User: The target is a transcriptional regulator from Acidobacteriota.

Target sequence: MAELKNPRLRALQSRDAIELLSDKWRIPILHVLSPAPLRSGELQKAMSEVSPKVLTQTLRRMERDGLISRMVYPVVPPKVEYRITSMGRSLLGPLRDLCLWAKAHGKERDQARRNFDRKQENRPAALSH

Starting minibinder sequence: MSEFSEEDRKYIKILAKITKNAIKIYIDKFKSGEGEEFKSEEAIEQLKFLIEFLKNLEEALNQ

Predicted structure:
């Protein structure tokens, strides 16, 4: 209870959550890795629509955050695999709930957009910026 | 009738391609014998999720 009443702590927790969701490829990567580990080349093939640079940067950030692990096998040439961690898998539930919220409110959001757009067409010349 | 933006449709198409490519990779691993470790009940359930997810994405593109 005391931790939930600390506004500074709550603000930092919100920033952390926003950062987890700010990268549009994290969720697809978690889903792709959910059945089993993939080799680096296999993951690149699945994610071929994403540039190699963006993919590499995203994977590094996800590894740093503990969502995936990178395994290097000591063979020649080295084999690199990626695996979703238990913490990464635990993120899929909260993300599903967020997606369900978005689906459940889709018509309401569409109506709000249409109401706003109609009012903008009828607005007098604004004093606004 | 809601309209998808061009950006939304493009993103959904990319997700569908990613999902389809991943499913193909896992099916190929299963067929090649590399799938012995892959055949756990847990891995099969996650592959079923990907297949369901692809169906949902394709449905969205038909709207």
């Amino acid at each position: 209870m005391a931790e939930l009443k600390n506004p500074r702590l709550r603000a930092l927790q919100s920033r952390d959550a926003i950062e987890l969701l700010s990268d549009k490829w994290r969720i697809p990567i978690l889903h792709v890795l959910s059945p089993a580990p993939l080799r680096s080349g296999e993951l690149q093939k699945a994610m071929s629509e994403v540039s190699p640079k963006v993919l590499t940067q995203t994977l590094r950030r996800m590894e740093r955050d503990g969502l995936i692990s990178r395994m290097v096998y000591p063979v020649v040439p080295p084999k690199v695999e990626y695996r979703i961690t238990s913490m990464g898998r635990s993120l899929l539930g909260p993300l599903r709930d967020l997606c369900l919220w978005a689906k459940a409110h889709g018509k309401e959001r569409d109506q709000a957009r249409r109401n706003f757009d109609r009012k903008q067409e009828n607005r007098p010349a604004a004093l606004s910026h | 009738m809601s309209e998808f933006s061009e950006e939304d449709r493009k993103y959904i198409k990319i997700l569908a391609k990613i999902t389809k490519n991943a499913i193909k990779i896992y099916i190929d691993k299963f067929k090649s014998g590399e799938g012995e470790e892959f055949k756990s009940e847990e891995a099969i359930e996650q592959l079923k999720f990907l297949i369901e997810f692809l169906k949902n994405l394709e449905e969205a593109l038909n709207q």

Model: All structures and outcomes here are computed predictions, and none is confirmed by experiment.

User: What does histidine in place of the binder's Tyr26 do?

Model: It gives a predicted gain and becomes the incumbent. On the first helix, tyrosine lies against target Pro35, Ala36 and Leu38 and hydrogen-bonds to the backbone of Val32 and Ala36. Histidine keeps all of this except the Ala36 bond, so its smaller polar ring may simply fit better beside this target loop.

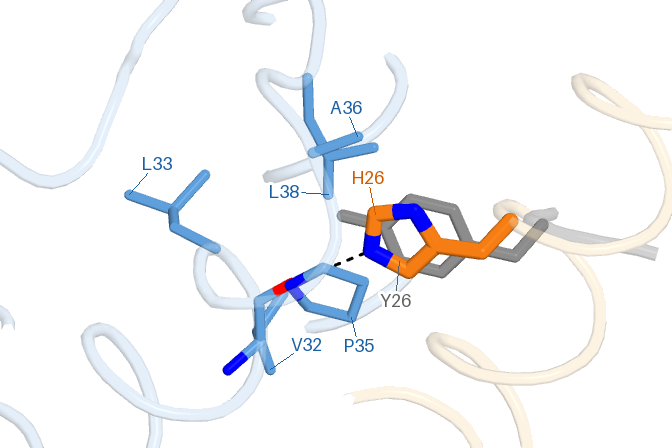
Histidine (orange) in place of binder Tyr26 (gray), with target Val32, Pro35, Ala36 and Leu38 in blue. In every panel, a dashed line is a polar contact in that particular model; the description keeps to bonds found in a majority of the models.

User: With His26 carried forward, what about isoleucine in place of binder Lys17?

Model: The prediction is essentially unchanged, so the incumbent stays. This first-helix lysine forms a salt bridge with target Glu49. Isoleucine still touches Glu49 but has no charge, which suggests the bridge is dispensable.

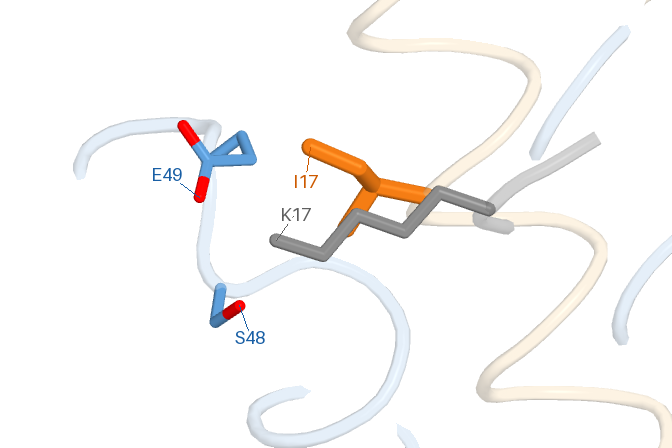
Isoleucine in place of binder Lys17, with target Ser48 and Glu49.

User: Suppose the binder has aspartate in place of Glu37, histidine in place of Gln46 and tyrosine in place of Phe53.

Model: That mutant comes out level with the incumbent and is set aside. Binder loop position 37 makes no lasting contact either way. On the second helix, His46 stays against target Ser34 and Pro35 but trades glutamine's hydrogen bond with Ser34 for one with target Arg89. Binder Tyr53 grazes target His31, whereas phenylalanine has no regular partner.

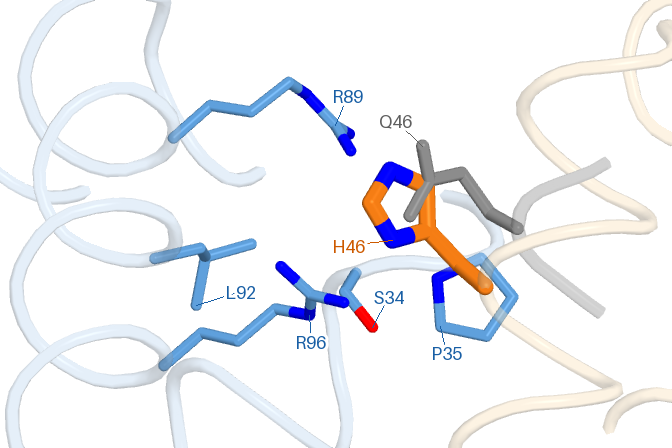
Histidine in place of binder Gln46, with target Ser34, Pro35 and Arg89.

User: How does the binder fare with histidine in place of Lys17, tyrosine in place of Ile25 and leucine in place of Ala43?

Model: It suffers a large predicted loss. In the incumbent, Lys17 pairs with target Glu49, Ile25 rests on target Glu42, Lys45 and Ala46, and Ala43 on the second helix meets target Pro35. The mutant cannot be placed reliably, so its contacts are unknown. Extra bulk at 25 or 43 might crowd the interface, but no swap can be singled out.

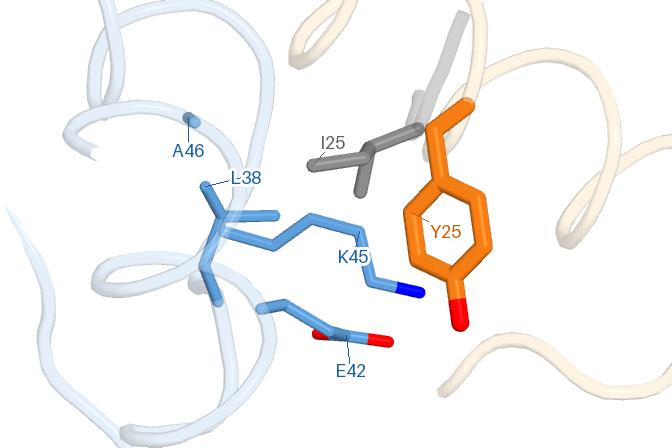
Tyrosine in place of binder Ile25, overlaid on the incumbent's pose, with target Leu38, Glu42, Lys45 and Ala46.

User: What about methionine in place of binder His26, phenylalanine in place of Ala43 and threonine in place of Gln46?

Model: The predicted loss is large. Met26 keeps histidine's neighbours without the bond to target Val32, and Thr46 keeps glutamine's without the bond to target Ser34. Phe43 spreads from target Pro35 onto Ala36, while binder Lys29 loses its packing against target Leu38 and Glu42. The missing hydrogen bonds or the added bulk could be responsible.

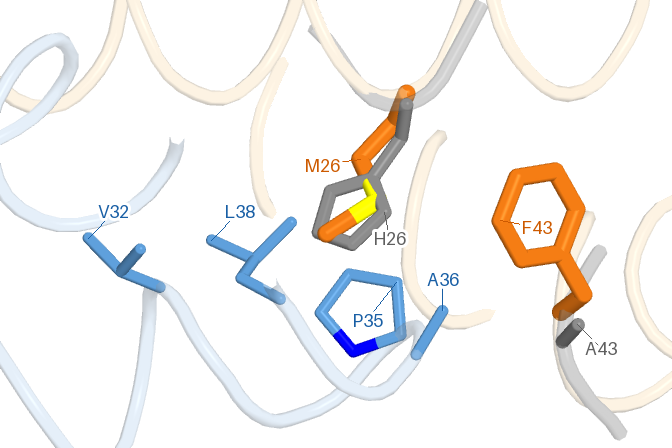
Methionine in place of binder His26 and phenylalanine in place of Ala43, with target Val32, Pro35, Ala36 and Leu38.

User: And aspartate in place of binder Phe49?

Model: There is no appreciable predicted change, and Phe49 stays. Its ring, on the second helix, leans on target His31 and Arg96, while the short, charged aspartate holds no steady contact. That aromatic packing apparently contributes little.

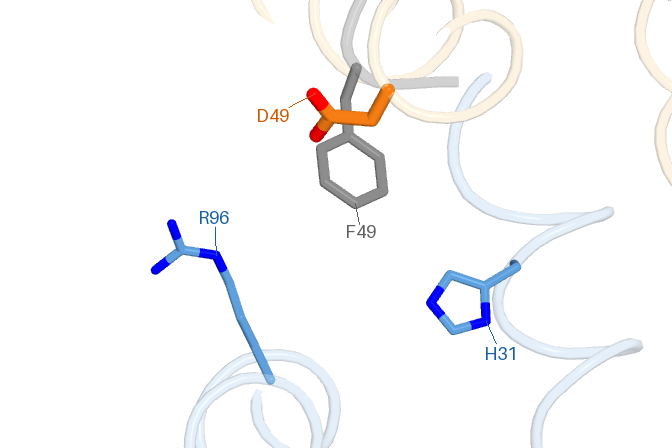
Aspartate in place of binder Phe49, with target His31 and Arg96.

User: What happens with lysine in place of binder Ile25, valine in place of Gln46 and valine in place of Leu47?

Model: A large predicted loss follows, with no trustworthy arrangement of the complex. Lysine puts a flexible, charged chain where isoleucine lies along a target helix, and valine's side chain cannot supply glutamine's hydrogen bond to target Ser34. Binder Leu47 only brushes target Pro35. Adjacent valines might also unsettle the second helix, since valine is a poor helix former, but the cause is unresolved.

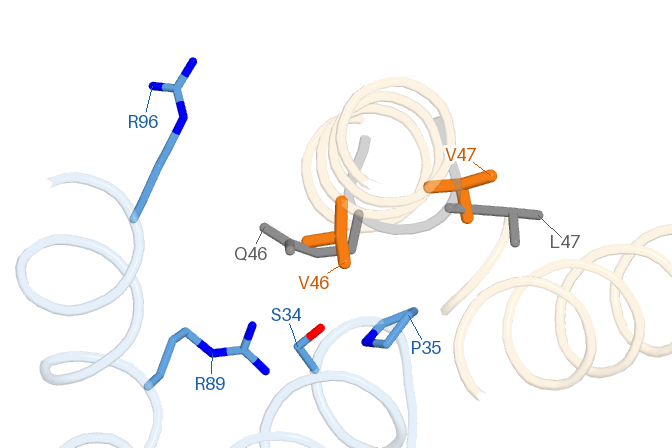
Valine in place of both Gln46 and Leu47 of the binder, with target Ser34, Pro35, Arg89 and Arg96.

User: How about tyrosine in place of binder Phe49?

Model: The mutant roughly ties with the incumbent, which stands. Tyrosine covers target His31 and Arg96 as phenylalanine does, and its hydroxyl adds no hydrogen bond to the target. Together with the aspartate result, this suggests a tolerant position.

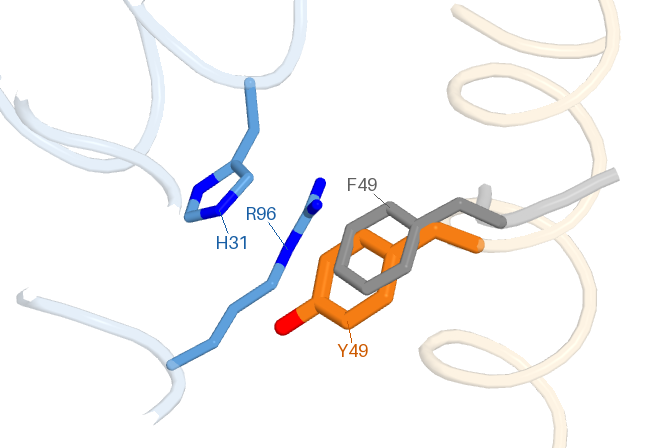
Tyrosine in place of binder Phe49, with target His31 and Arg96.

User: What does serine in place of binder Asn21 do?

Model: It is predicted to be neutral and is not kept. From the first helix, asparagine touches target Ala46 and hydrogen-bonds to the backbone of target Lys45. The shorter serine retains only the Ala46 contact, so that bond seems unnecessary.

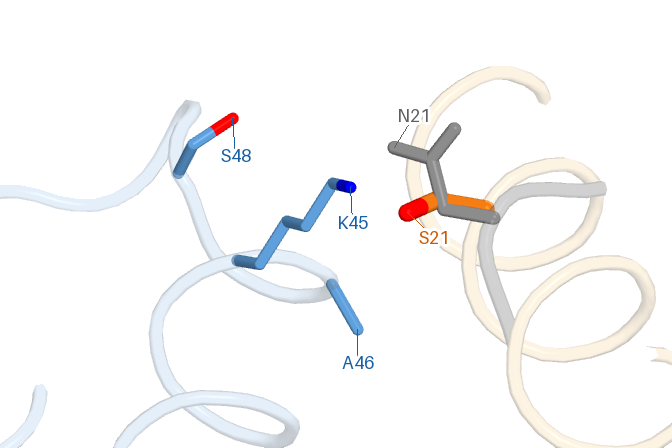
Serine in place of binder Asn21, with target Lys45, Ala46 and Ser48.

User: Consider isoleucine in place of binder Phe4, phenylalanine in place of His26 and lysine in place of Gln46.

Model: Together they produce a large predicted loss. Binder loop position 4 has no stable contact before or after. Phe26 sits against the same target loop as histidine but cannot hydrogen-bond to Val32. Lys46 gives up the bond to target Ser34 and brings a positive charge near target Arg89, and binder Lys29 stops packing against target Glu42. Lost bonds and repulsion are plausible causes, though neither is isolated.

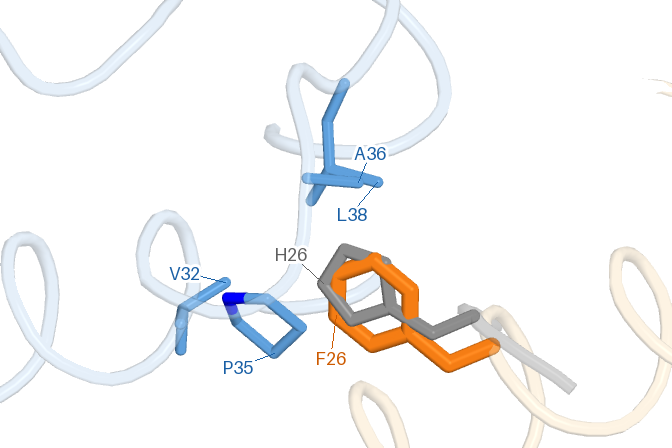
Phenylalanine in place of binder His26, with target Val32, Pro35, Ala36 and Leu38.

User: What about serine in place of binder Ala43?

Model: The prediction hardly moves, and the incumbent remains. Serine is small enough to preserve alanine's contact with target Pro35, and its hydroxyl adds a hydrogen bond to that residue's backbone. By itself, this brings no evident benefit.

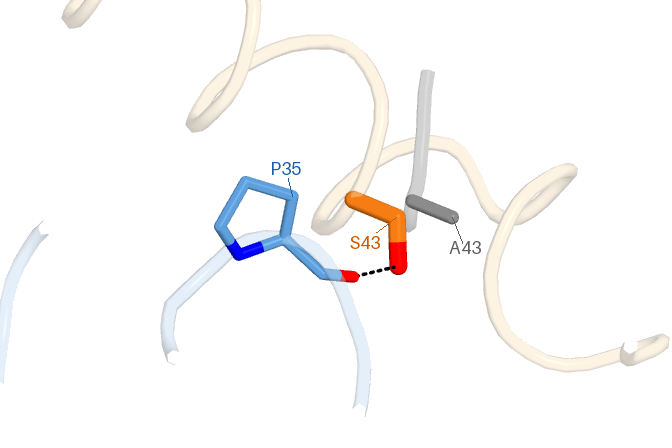
Serine in place of binder Ala43, with target Pro35.

User: And tyrosine in place of binder Asp8, lysine in place of His26 and asparagine in place of Leu50?

Model: This is a large predicted loss, and the mutant's position on the target is uncertain. Asp8, on the first helix, has no regular partner in the incumbent. His26, however, nestles against the target loop, and Leu50 on the second helix covers target His31 and Pro35. Making these charged and polar, respectively, may spoil the packing around Pro35, although their shares cannot be separated.

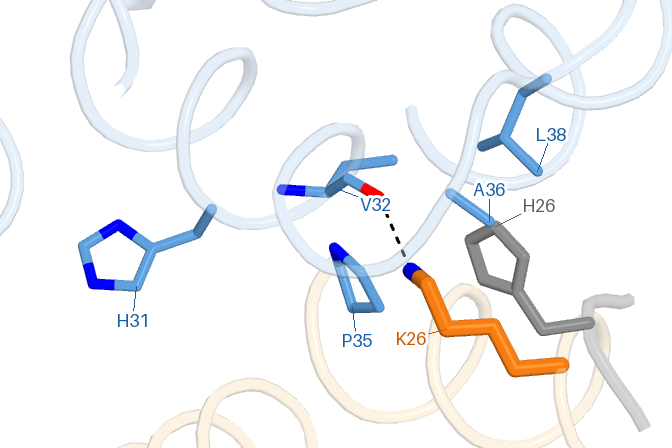
Lysine in place of binder His26, with target His31, Val32, Pro35, Ala36 and Leu38.

User: How does tryptophan in place of binder Glu34 compare?

Model: Neither gain nor loss is predicted, so glutamate stays. It reaches from the loop between the binder's helices to form a salt bridge with target Arg39. Tryptophan finds no lasting contact, suggesting that this bridge matters little.

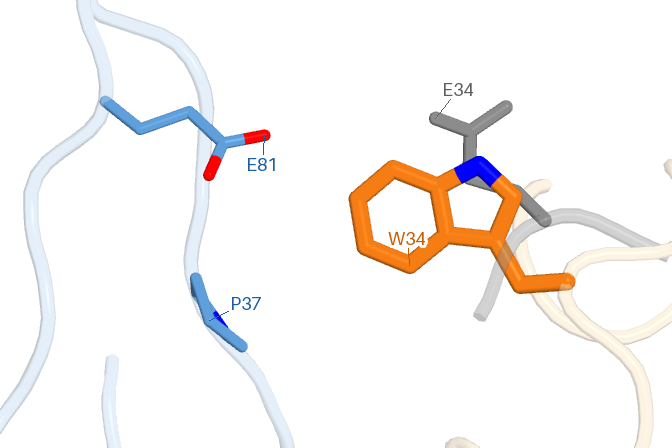
Tryptophan in place of binder Glu34, with the incumbent overlaid on the mutant's pose and target Pro37 and Glu81 drawn.

User: What if the binder has tyrosine in place of Lys17, proline in place of Ile25 and tryptophan in place of its own Glu42?

Model: The result is a predicted loss. Tyr17 exchanges the salt bridge to target Glu49 for a hydrogen bond to Ser48. Pro25 touches target Leu38 and Glu42 but leaves Lys45 and Ala46. On the second helix, Trp42 replaces a salt bridge to target Arg89 with packing against Arg89 and Leu92 and a bond to the Ser34 backbone.

Other contacts shift too. Binder Lys29 trades its packing for a bond to the target Pro37 backbone, binder Glu37 pairs with target Arg83, binder Leu50 reaches target Val32, and binder Gln46 loses its bond to target Ser34. Proline may distort the first helix, but it is not tested alone.

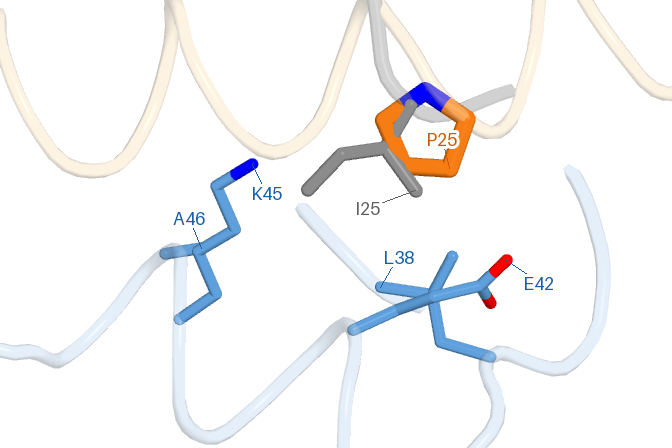
Proline in place of binder Ile25, with target Leu38, Glu42, Lys45 and Ala46.

User: What about arginine in place of binder His26?

Model: Arginine brings a predicted loss. It retains histidine's packing and the bond to target Val32, and adds bonds to the backbone of target Ala36 and Pro37, so the contacts do not explain the result. As tyrosine also makes an extra bond yet trails histidine, a compact fit may matter more here than added bonding.

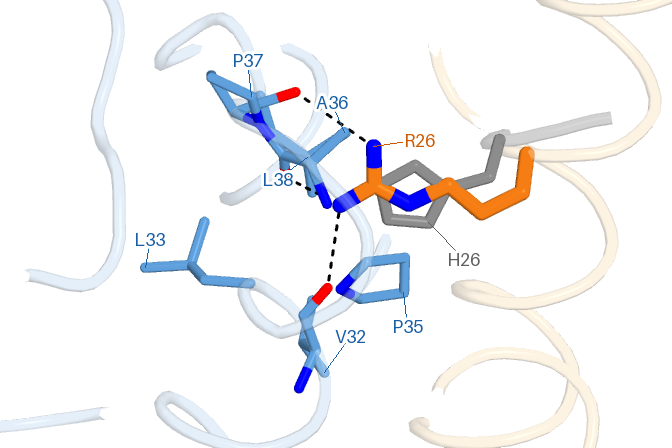
Arginine in place of binder His26, with target Val32, Pro35, Ala36, Pro37 and Leu38.

User: Suppose the binder has tyrosine in place of Glu3, valine in place of Phe4 and phenylalanine in place of Glu42.

Model: The prediction stays about even, and the incumbent is retained. Near the binder's N-terminus, Glu3 only skims target Asp110, and Phe4, Tyr3 and Val4 have no steady partners. Phe42 rests against target Arg89 instead of forming a salt bridge. Binder Glu37 gains contact with target Pro37, and binder Gln46 loses its bond to target Ser34, which therefore appears dispensable here.

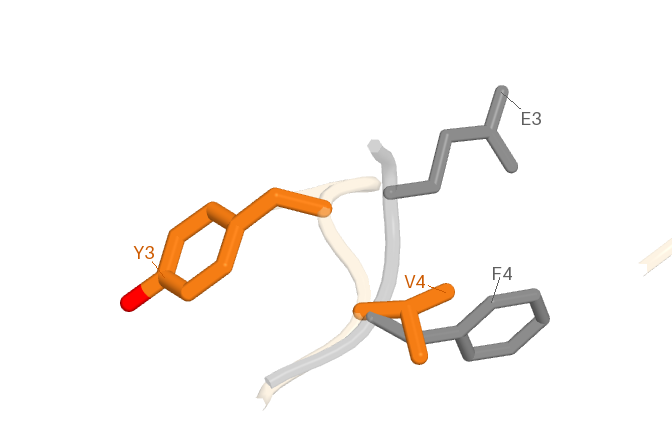
Tyrosine in place of binder Glu3 and valine in place of Phe4, with the incumbent overlaid on the mutant's pose and no target residue near enough to draw.

User: What comes of alanine in place of binder Ile14, serine in place of Ala43 and tyrosine in place of Phe53?

Model: A predicted gain makes this mutant the incumbent. On the first helix, Ala14 keeps isoleucine's contacts with target Trp25 and Glu49 using a smaller, helix-favoring side chain. Ser43 replaces packing against target Pro35 with a hydrogen bond to its backbone, and Tyr53 settles on target His31, which phenylalanine does not steadily reach. Ser43 is neutral alone, Tyr53 appears in a neutral combination, and Ala14 is never isolated, so the credit belongs to the set.

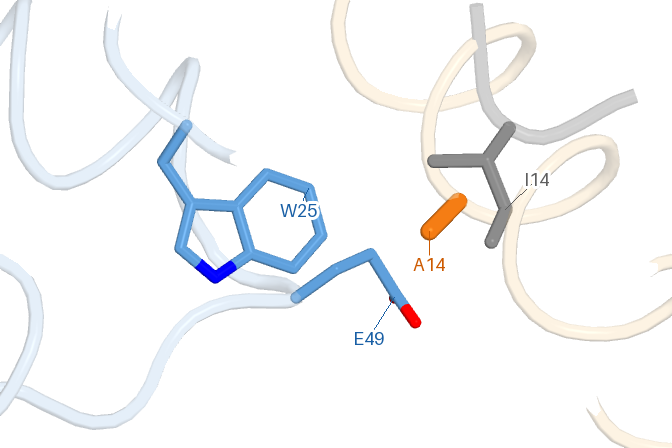
Alanine in place of binder Ile14, with target Trp25 and Glu49.

User: Which design is best overall?

Model: The incumbent carrying Ala14, His26, Ser43 and Tyr53 is best, with a large predicted gain over the start and a confidently modelled interface.

Final sequence: MSEFSEEDRKYIKALAKITKNAIKIHIDKFKSGEGEEFKSEESIEQLKFLIEYLKNLEEALNQ

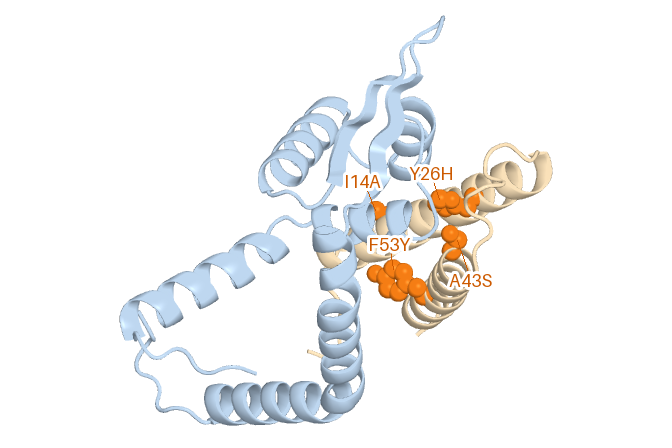
The whole final complex, with the target pale blue, the binder pale orange and the side chains that differ from the start as orange spheres.

User: What does this target want from a binder?

Model: The predictions favor a close fit around the target's stretch from His31 to Leu38. The clearest preference is for histidine at binder position 26, a compact ring that bonds to the target Val32 backbone while lying against Pro35, Ala36 and Leu38. The best design's second helix meets this stretch with small Ser43, polar Gln46, hydrophobic Leu50 and aromatic Tyr53. Its first helix sets hydrophobic Ile25 against target Glu42, Lys45 and Ala46, and small Ala14 against target Trp25. Support for those choices comes from combined swaps. Binder Tyr11 and Ile18 also cover Trp25 but are never varied.

Binder positions 17, 21, 34 and 49 tolerate the single swaps tried, and extra hydrogen bonds do not reliably help. The predictions favor avoiding arginine or tyrosine at 26. Less certainly, because the swaps come in groups, they weigh against methionine, phenylalanine or lysine at 26, proline, tyrosine or lysine at 25, bulk at 43, lysine, valine or threonine at 46, and asparagine at 50.